The binder covered a patch of ribosome-recycling factor where strands, loops and helical residues came together, presenting several tyrosines among prolines, leucines, small polar side chains and an aspartate.

Target sequence: MKLAEAESKMQHTVEATQRAFNTIRTGRANASLLDKVLVDYYGSPTPLKSLANISTPDATTILIQPYDKSSLNIVEKAISLSDVGLTPSNDGAVIRLNIPPLTSDRRKELVKIAAKYAEEGRVAIRNIRRDAVDSIRKLEKNAEVSEDEAKDQQDKLQKLTNKYTARIDELLVEKEKDISTV

Starting sequence of the 70-residue helical minibinder: SDEVQKAYNAIKDLHKEMLNAEGISKEAKPEGARIHWEAVNIYENYDNPEEAVKQIEELYQQLYDLWASQ

Co-folded model of the target and the binder:
């Protein structure tokens, strides 16, 4: 395994860790929660996004403003019957969805999940380093690289390992902060 | 792009205006929503901004003609 290949694998590990962090739902208001909602609009299953303006006026509220004022009740019904799991509030002009804040216990659970994902990423980086070290040792044993070249490559590899491990640690700190501010 | 965003906002605003006008038939409402949905699909999935603007402007004209027929 070449040094450049090891770095590429470490970068992919960091990207995979970030994607895992993104699966941790913090309960922030986001219009994308409604992407799959269909409304029975005059007999036609119609995506909510084509029938209403959807906005997030604050971190806990989704605001739905139907373009067709007469559709307010059928839009509310469609949201209630959907799997979004939020109860719509209808004031006669707009619909609001309130995202409940995270409890202290739920925040602790999410922090634990994030820590698990970060540890899995760090383990993957250490495994990449180990495989690369094994490859360098094989080349040295076969006299394809000198003892000095093998040592230099191992030193560079350790520096890469430290760099990408630190990057995962930074992503974890950022995710923990994100969980705490919701 | 800014141009695609502007084109999409225009058809969105036209659809909203149509739906709040008097005399819009029951049959026109789902058709207007279908046209708007096509614009949403272009807006969310375009590769070429100039092509996307052209496509959305064609949909805008279709929606305008639908409203004008009412």
């Amino acid at each position: 395994m070449k040094l450049a290949e090891a770095e590429s694998k470490m970068q992919h590990t960091v990207e995979a860790t970030q994607r895992a962090f993104n699966t941790i739902r913090t309960g922030r208001a986001n219009a994308s929660l409604l992407d799959k909602v269909l409304v029975d609009y005059y007999g036609s299953p119609t995506p909510l996004k084509s029938l209403a303006n959807i906005s997030t006026p604050d971190a806990t509220t989704i605001l739905i403003q139907p373009y067709d004022k007469s559709s307010l009740n059928i839009v509310e019904k469609a949201i209630s019957l959907s799997d979004v799991g939020l109860t719509p509030s209808n004031d006669g002009a707009v619909i609001r969805l309130n995202i409940p804040p995270l409890t202290s216990d739920r925040r602790k659970e999410l922090v634990k999940i994030a820590a698990k994902y970060a540890e899995e990423g760090r383990v993957a980086i250490r495994n990449i380093r180990r495989d690369a070290v094994d490859s360098i040792r094989k080349l040295e044993k076969n006299a394809e690289v000198s003892e000095d070249e093998a040592k230099d490559q191992q030193d560079k590899l350790q520096k890469l390992t430290n760099k990408y491990t630190a990057r995962i640690d930074e992503l974890l700190v950022e995710k923990e902060k994100d969980i705490s501010t919701v | 792009s800014d141009e695609v965003q502007k084109a999409y906002n225009a058809i969105k605003d036209l659809h909203k205006e149509m739906l709040n006008a008097e005399g819009i038939s029951k049959e026109a409402k789902p058709e207007g929503a279908r046209i708007h949905w096509e614009a949403v699909n272009i807006y969310e999935n375009y590769d070429n901004p100039e092509e996307a603007v052209k496509q959305i402007e064609e949909l805008y004209q279709q929606l305008y003609d639908l409203w004008a027929s009412q």

Binder helix 1 lay against target Tyr67, while helix 2 covered target Tyr41 and Tyr42 and reached Pro47 and Ser50. All structures and outcomes here were predictions about the interface, and none was tested by experiment. Each mutant carried swaps in the binder and was compared with the parent sequence, the best design up to that point.

## Mutant 1: positions 18, 20 and 30

Met18Phe, Asn20Ile and Pro30Lys together were computed to be favorable and were carried forward. On helix 1, Ile20 traded the asparagine's hydrogen bond to the backbone of target Tyr67 for nonpolar packing on that residue, while position 18 still made no lasting contact. On helix 2, Lys30 kept the proline's contact with target Tyr42 but not with Ser44.

The pose also shifted. Binder Leu19 gained target Tyr41 and Leu51, and binder Trp37 gained target Pro45. Binder Lys12 left target Tyr67, and binder Lys29 lost its packing on target Tyr41 and its hydrogen bond to Tyr42. No single swap could be credited.

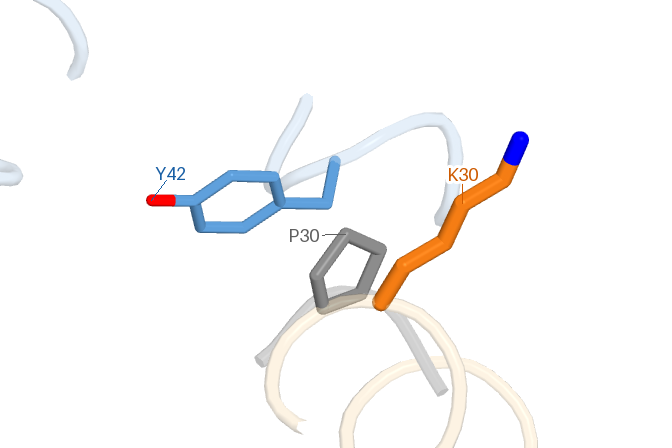
Pro30Lys beside target Tyr42, with the old binder laid onto the new pose, the old side chain gray, the new one orange and the target blue. These views use one predicted model apiece and draw its polar contacts as dashes; some don't hold up in repeat predictions, and the text doesn't count them.

## Mutant 2: positions 19, 20 and 29

Combining Leu19Met, Ile20Tyr and Lys29Gly was computed to be strongly unfavorable. In the parent sequence, Leu19 touched target Tyr41, Leu51, Tyr67 and Asp68, and Ile20 rested on Tyr67. Binder Lys29 lay against target Tyr42, formed a salt bridge with Asp68 and hydrogen-bonded to Ser70. With all three replaced, the binder could not be placed reliably.

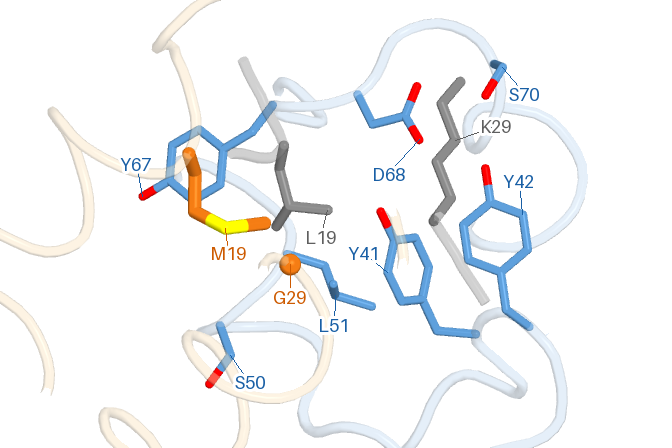
Leu19Met and Lys29Gly among target Tyr41, Tyr42, Tyr67 and Asp68.

## Mutant 3: position 34

Arg34Asn, on helix 2, was computed to be unfavorable. The arginine had only grazed target Ser44, whereas the asparagine hydrogen-bonded to it, so the contacts did not explain the loss.

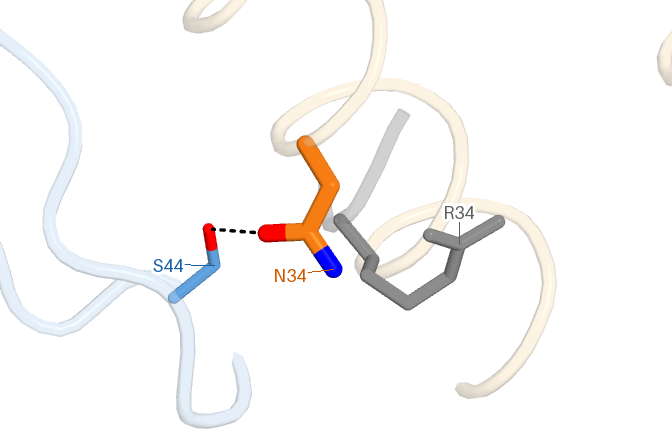
Arg34Asn next to target Ser44.

## Mutant 4: positions 19, 20 and 29

Leu19Tyr, Ile20Gln and Lys29Glu were computed to be highly unfavorable, leaving no trustworthy pose. Glutamate could have repelled target Asp68, the lysine's former partner, and the other swaps brought polar groups to the packing around target Tyr67. These effects could not be separated.

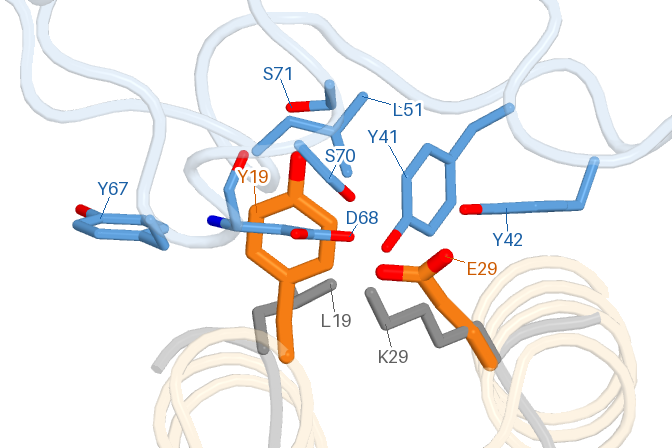
Leu19Tyr and Lys29Glu laid onto the earlier pose, near target Tyr41, Tyr67 and Asp68.

## Mutant 5: positions 30, 33 and 34

On helix 2, the set of Lys30Ile, Ala33Val and Arg34Trp was computed to be very unfavorable. The original residues had met target Tyr42, Tyr41 and, faintly, Ser44, respectively. No dependable complex emerged, perhaps because of added bulk or because β-branched isoleucine and valine suit helices less well.

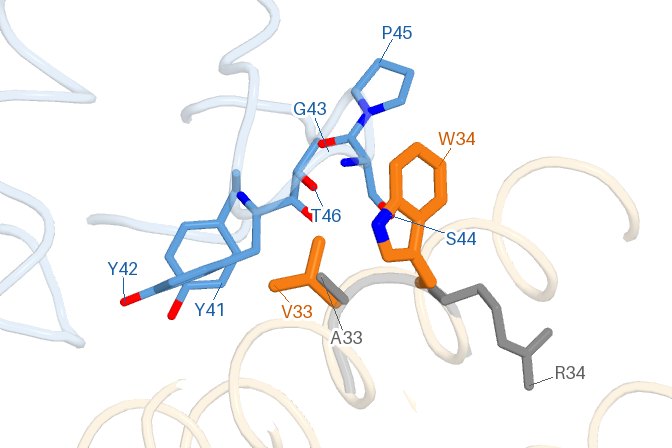
Ala33Val and Arg34Trp superposed on the earlier pose, with target Tyr41, Tyr42 and Ser44.

## Mutant 6: position 33

Ala33Phe alone was computed to be strongly unfavorable. The alanine's methyl group had sat against target Tyr41, and with a ring in its place the pose became uncertain. Helix 2 probably approached too closely here to admit a large side chain, which would also fit the mutant containing valine.

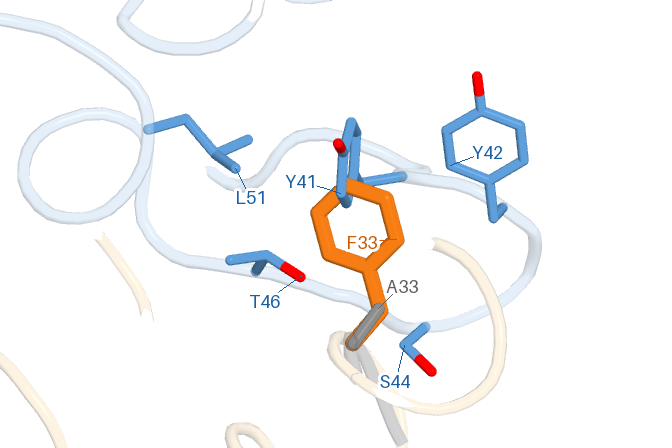
Ala33Phe laid onto the earlier pose, by target Tyr41, Thr46 and Leu51.

## Mutant 7: position 15

The helix 1 swap His15Phe was computed to be favorable and entered the parent sequence. Histidine had made no persistent contact, but phenylalanine packed against target Thr46, Ser50 and Leu51. Its nonpolar ring probably suited the threonine methyl and the leucine, extending the hydrophobic patch beside binder Leu19.

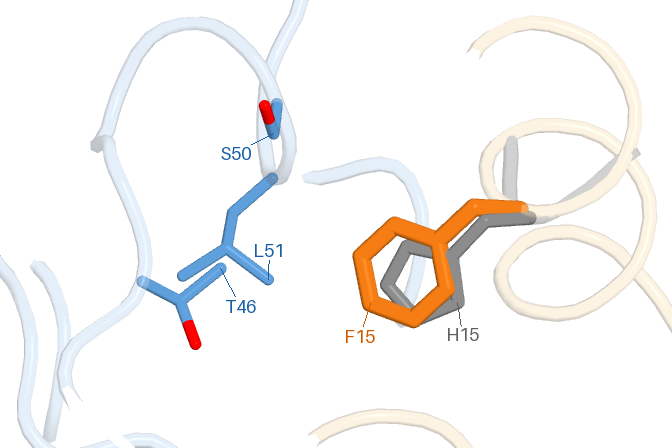
His15Phe with target Thr46, Ser50 and Leu51.

## Mutant 8: position 8

Tyr8Phe was computed to be roughly neutral and was not kept. Neither ring engaged the target steadily from this part of helix 1, so the hydroxyl apparently mattered little.

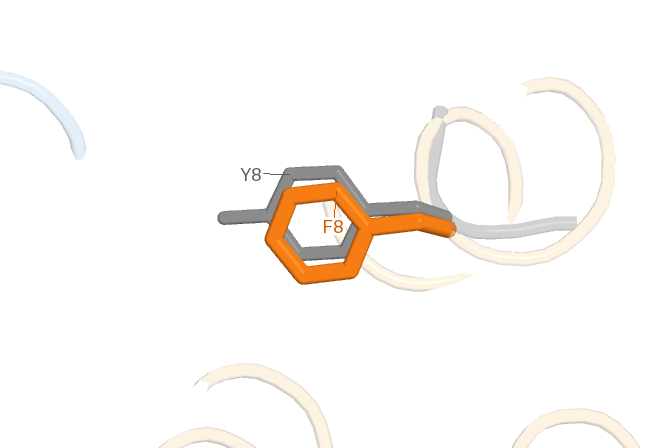
Tyr8Phe, with no target residue near enough to draw.

## Mutant 9: positions 20, 29 and 37

Introducing Ile20Tyr, Lys29Tyr and Trp37Tyr was computed to be highly unfavorable, and no credible pose remained. Tyrosine could not reproduce the lysine's salt bridge to target Asp68. However, the packing of Ile20 on target Tyr67 and of Trp37 on target Pro45 and Pro47 was also at stake.

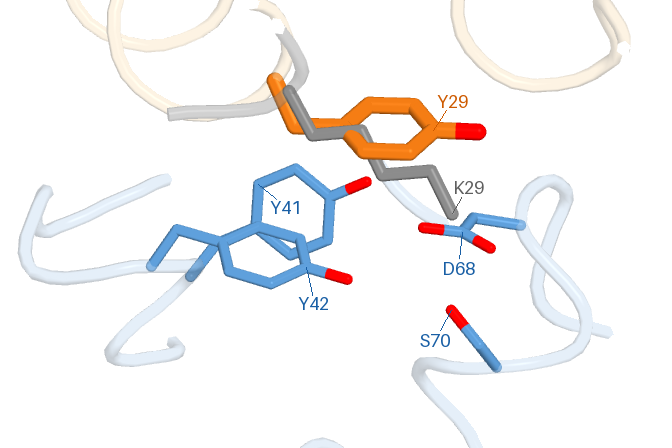
Lys29Tyr near target Tyr41, Tyr42, Asp68 and Ser70.

## Mutant 10: positions 15, 26 and 29

The mutant carrying Phe15Ile, Lys26Tyr and Lys29Tyr was computed to be very unfavorable. Both lysines had leaned on target Tyr42, and Phe15 had covered target Thr46, Ser50 and Leu51. Losing that ring or the charge facing target Asp68 could have contributed, but the pose was too uncertain to tell.

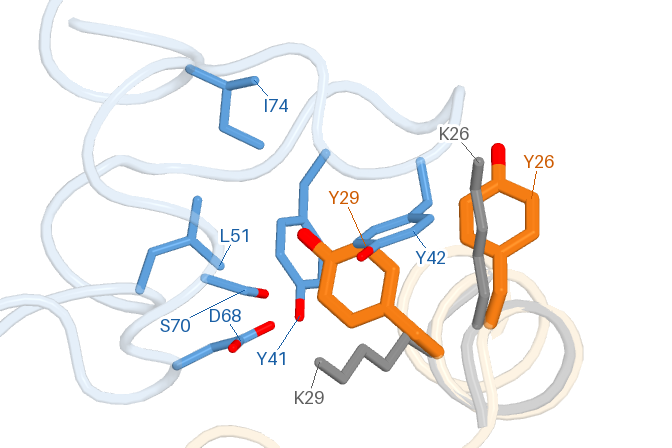
Lys26Tyr and Lys29Tyr overlaid on the earlier pose, around target Tyr42, Asp68 and Ser70.

## Mutant 11: positions 16, 20 and 30

Together, Lys16Ser, Ile20Ala and Lys30Met were computed to be unfavorable. Ser16 still met target Tyr67 and Met30 still met target Tyr42, but Ala20 scarcely reached Tyr67. Binder Phe15 exchanged target Thr46 for Tyr41, binder Leu19 lost target Asp68, and binder Lys29 lost its hydrogen bond to target Ser70. Thinner packing around Tyr67 was one plausible cause.

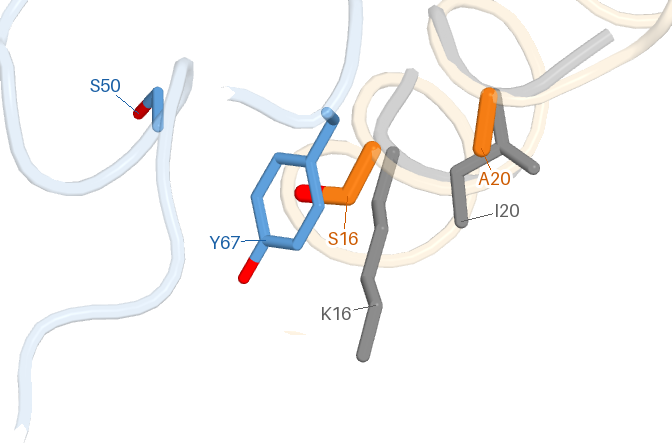
Lys16Ser and Ile20Ala beside target Ser50 and Tyr67.

## Mutant 12: position 19

By itself, Leu19Met was computed to be strongly unfavorable, with no reliable placement of the binder. Methionine is also hydrophobic, so the leucine's compact, branched shape probably mattered in fitting among target Tyr41, Leu51, Tyr67 and Asp68. This swap alone might have accounted for mutant 2.

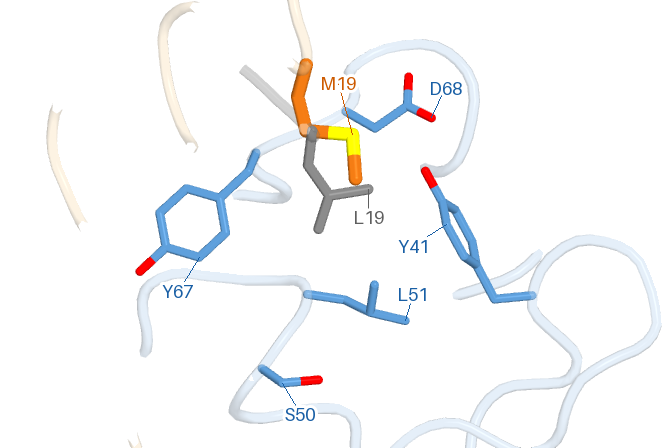
Leu19Met among target Tyr41, Leu51, Tyr67 and Asp68.

## Mutant 13: positions 19, 30 and 37

Leu19Phe with Lys30Asn and Trp37Leu was computed to be highly unfavorable and gave no convincing complex. Phenylalanine may have crowded the leucine's site. The smaller residues at 30 and 37 may also have offered less surface to target Tyr42 and the target prolines, respectively.

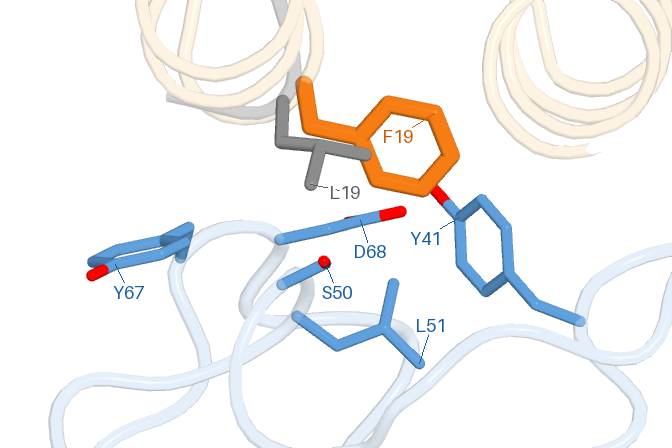
Leu19Phe laid onto the earlier pose, amid target Tyr41, Leu51 and Tyr67.

## Mutant 14: position 15

Phe15Ser was computed to be very unfavorable. Serine kept none of the ring's steady contacts with target Thr46, Ser50 and Leu51, and a new contact between binder Trp37 and target Ser44 did not compensate. Taken with the original histidine, this suggested that the site rewarded both size and nonpolar character.

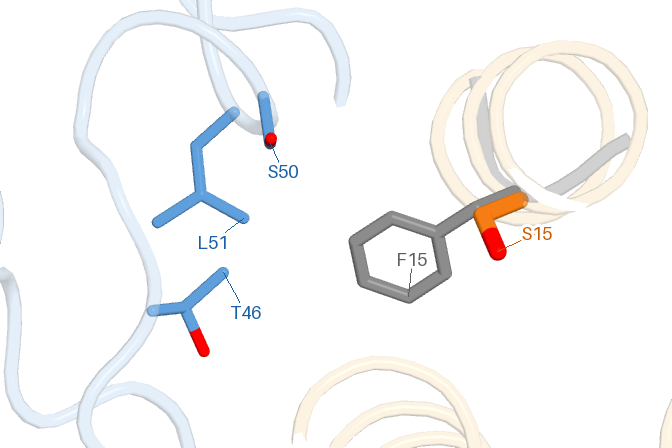
Phe15Ser opposite target Thr46, Ser50 and Leu51.

## Mutant 15: positions 30, 33 and 37

The helix 2 swaps Lys30Asp, Ala33Phe and Trp37Phe were computed to be strongly unfavorable. They replaced the residues lying on target Tyr42, Tyr41 and the two prolines, and left the pose unresolved. Since Ala33Phe had done the same alone, little could be learned about its companions.

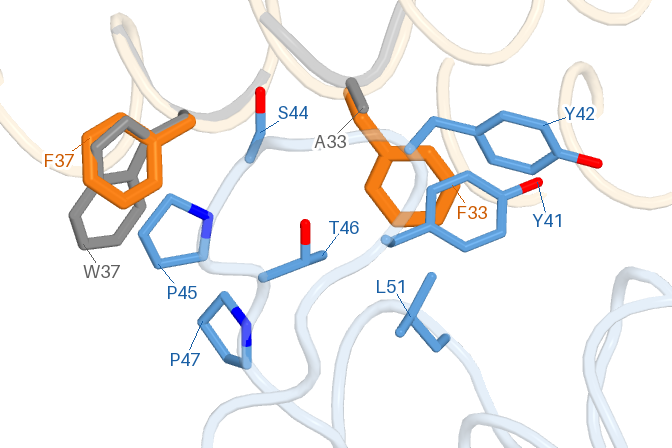
Ala33Phe and Trp37Phe superposed on the earlier pose, with target Tyr41, Pro45 and Pro47.

## Mutant 16: positions 20, 30 and 37

As a group, Ile20Glu, Lys30Ala and Trp37Phe were computed to be highly unfavorable. With no dependable pose, the candidate causes were a charge where isoleucine had touched target Tyr67, a shorter reach toward target Tyr42, and a smaller ring over target Pro45 and Pro47.

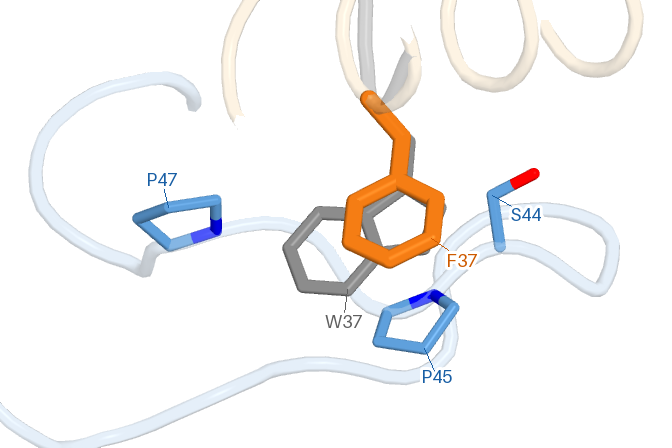
Trp37Phe overlaid on the earlier pose, by target Ser44, Pro45 and Pro47.

## Mutant 17: positions 38, 41 and 67

Glu38Asn and Asn41Gln on binder helix 2, with Trp67Phe on helix 3, were computed to be favorable and were retained. None of these positions held a steady target contact before or after, and binder Phe15 lost its packing on target Leu51. The contacts did not explain the gain, though an effect on the binder's own fold was possible.

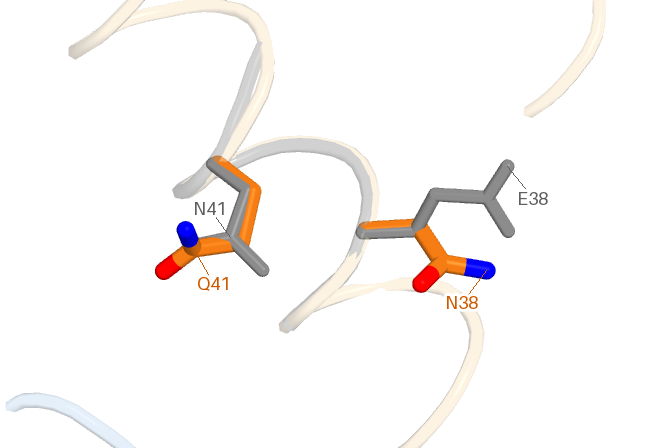
Glu38Asn and Asn41Gln, with the old binder laid onto the new pose and no target residue close enough to draw.

## The resulting design

Mutant 17 was the best overall, with a confidently modelled interface computed to be far more favorable than the starting one. It carried His15Phe, Met18Phe, Asn20Ile, Pro30Lys, Glu38Asn, Asn41Gln and Trp67Phe.

Final sequence: SDEVQKAYNAIKDLFKEFLIAEGISKEAKKEGARIHWNAVQIYENYDNPEEAVKQIEELYQQLYDLFASQ

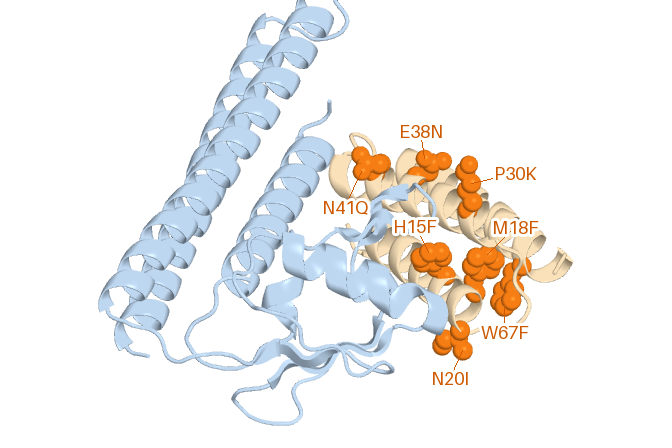
The whole final complex, with the target pale blue, the binder pale orange and the side chains changed from the start as orange spheres.

## What this target wanted

On binder helix 1, the predictions favored a large nonpolar ring at 15, against target Tyr41, Thr46 and Ser50, and leucine at 19, among target Tyr41, Leu51, Tyr67 and Asp68. On helix 2 they favored a small residue, alanine, at 33 against target Tyr41. They also preferred arginine over asparagine at 34, which ended with a backbone hydrogen bond to target Ser44. Single swaps supported each of these choices.

The other preferences were less certain because they rested on combined swaps. These were binder Lys16 and a hydrophobic Ile20 on target Tyr67, binder Lys26 and Lys30 along target Tyr42, a positive Lys29 paired with target Asp68, and a broad Trp37 ring over target Leu38 and Pro45. Binder His36 and Val40 met target Ser50 and Pro47, respectively, but were never varied.

The predictions argued against polar residues at binder position 15, reshaping Leu19 and adding bulk at 33, and more tentatively against removing the positive charge at 29 or shrinking Trp37.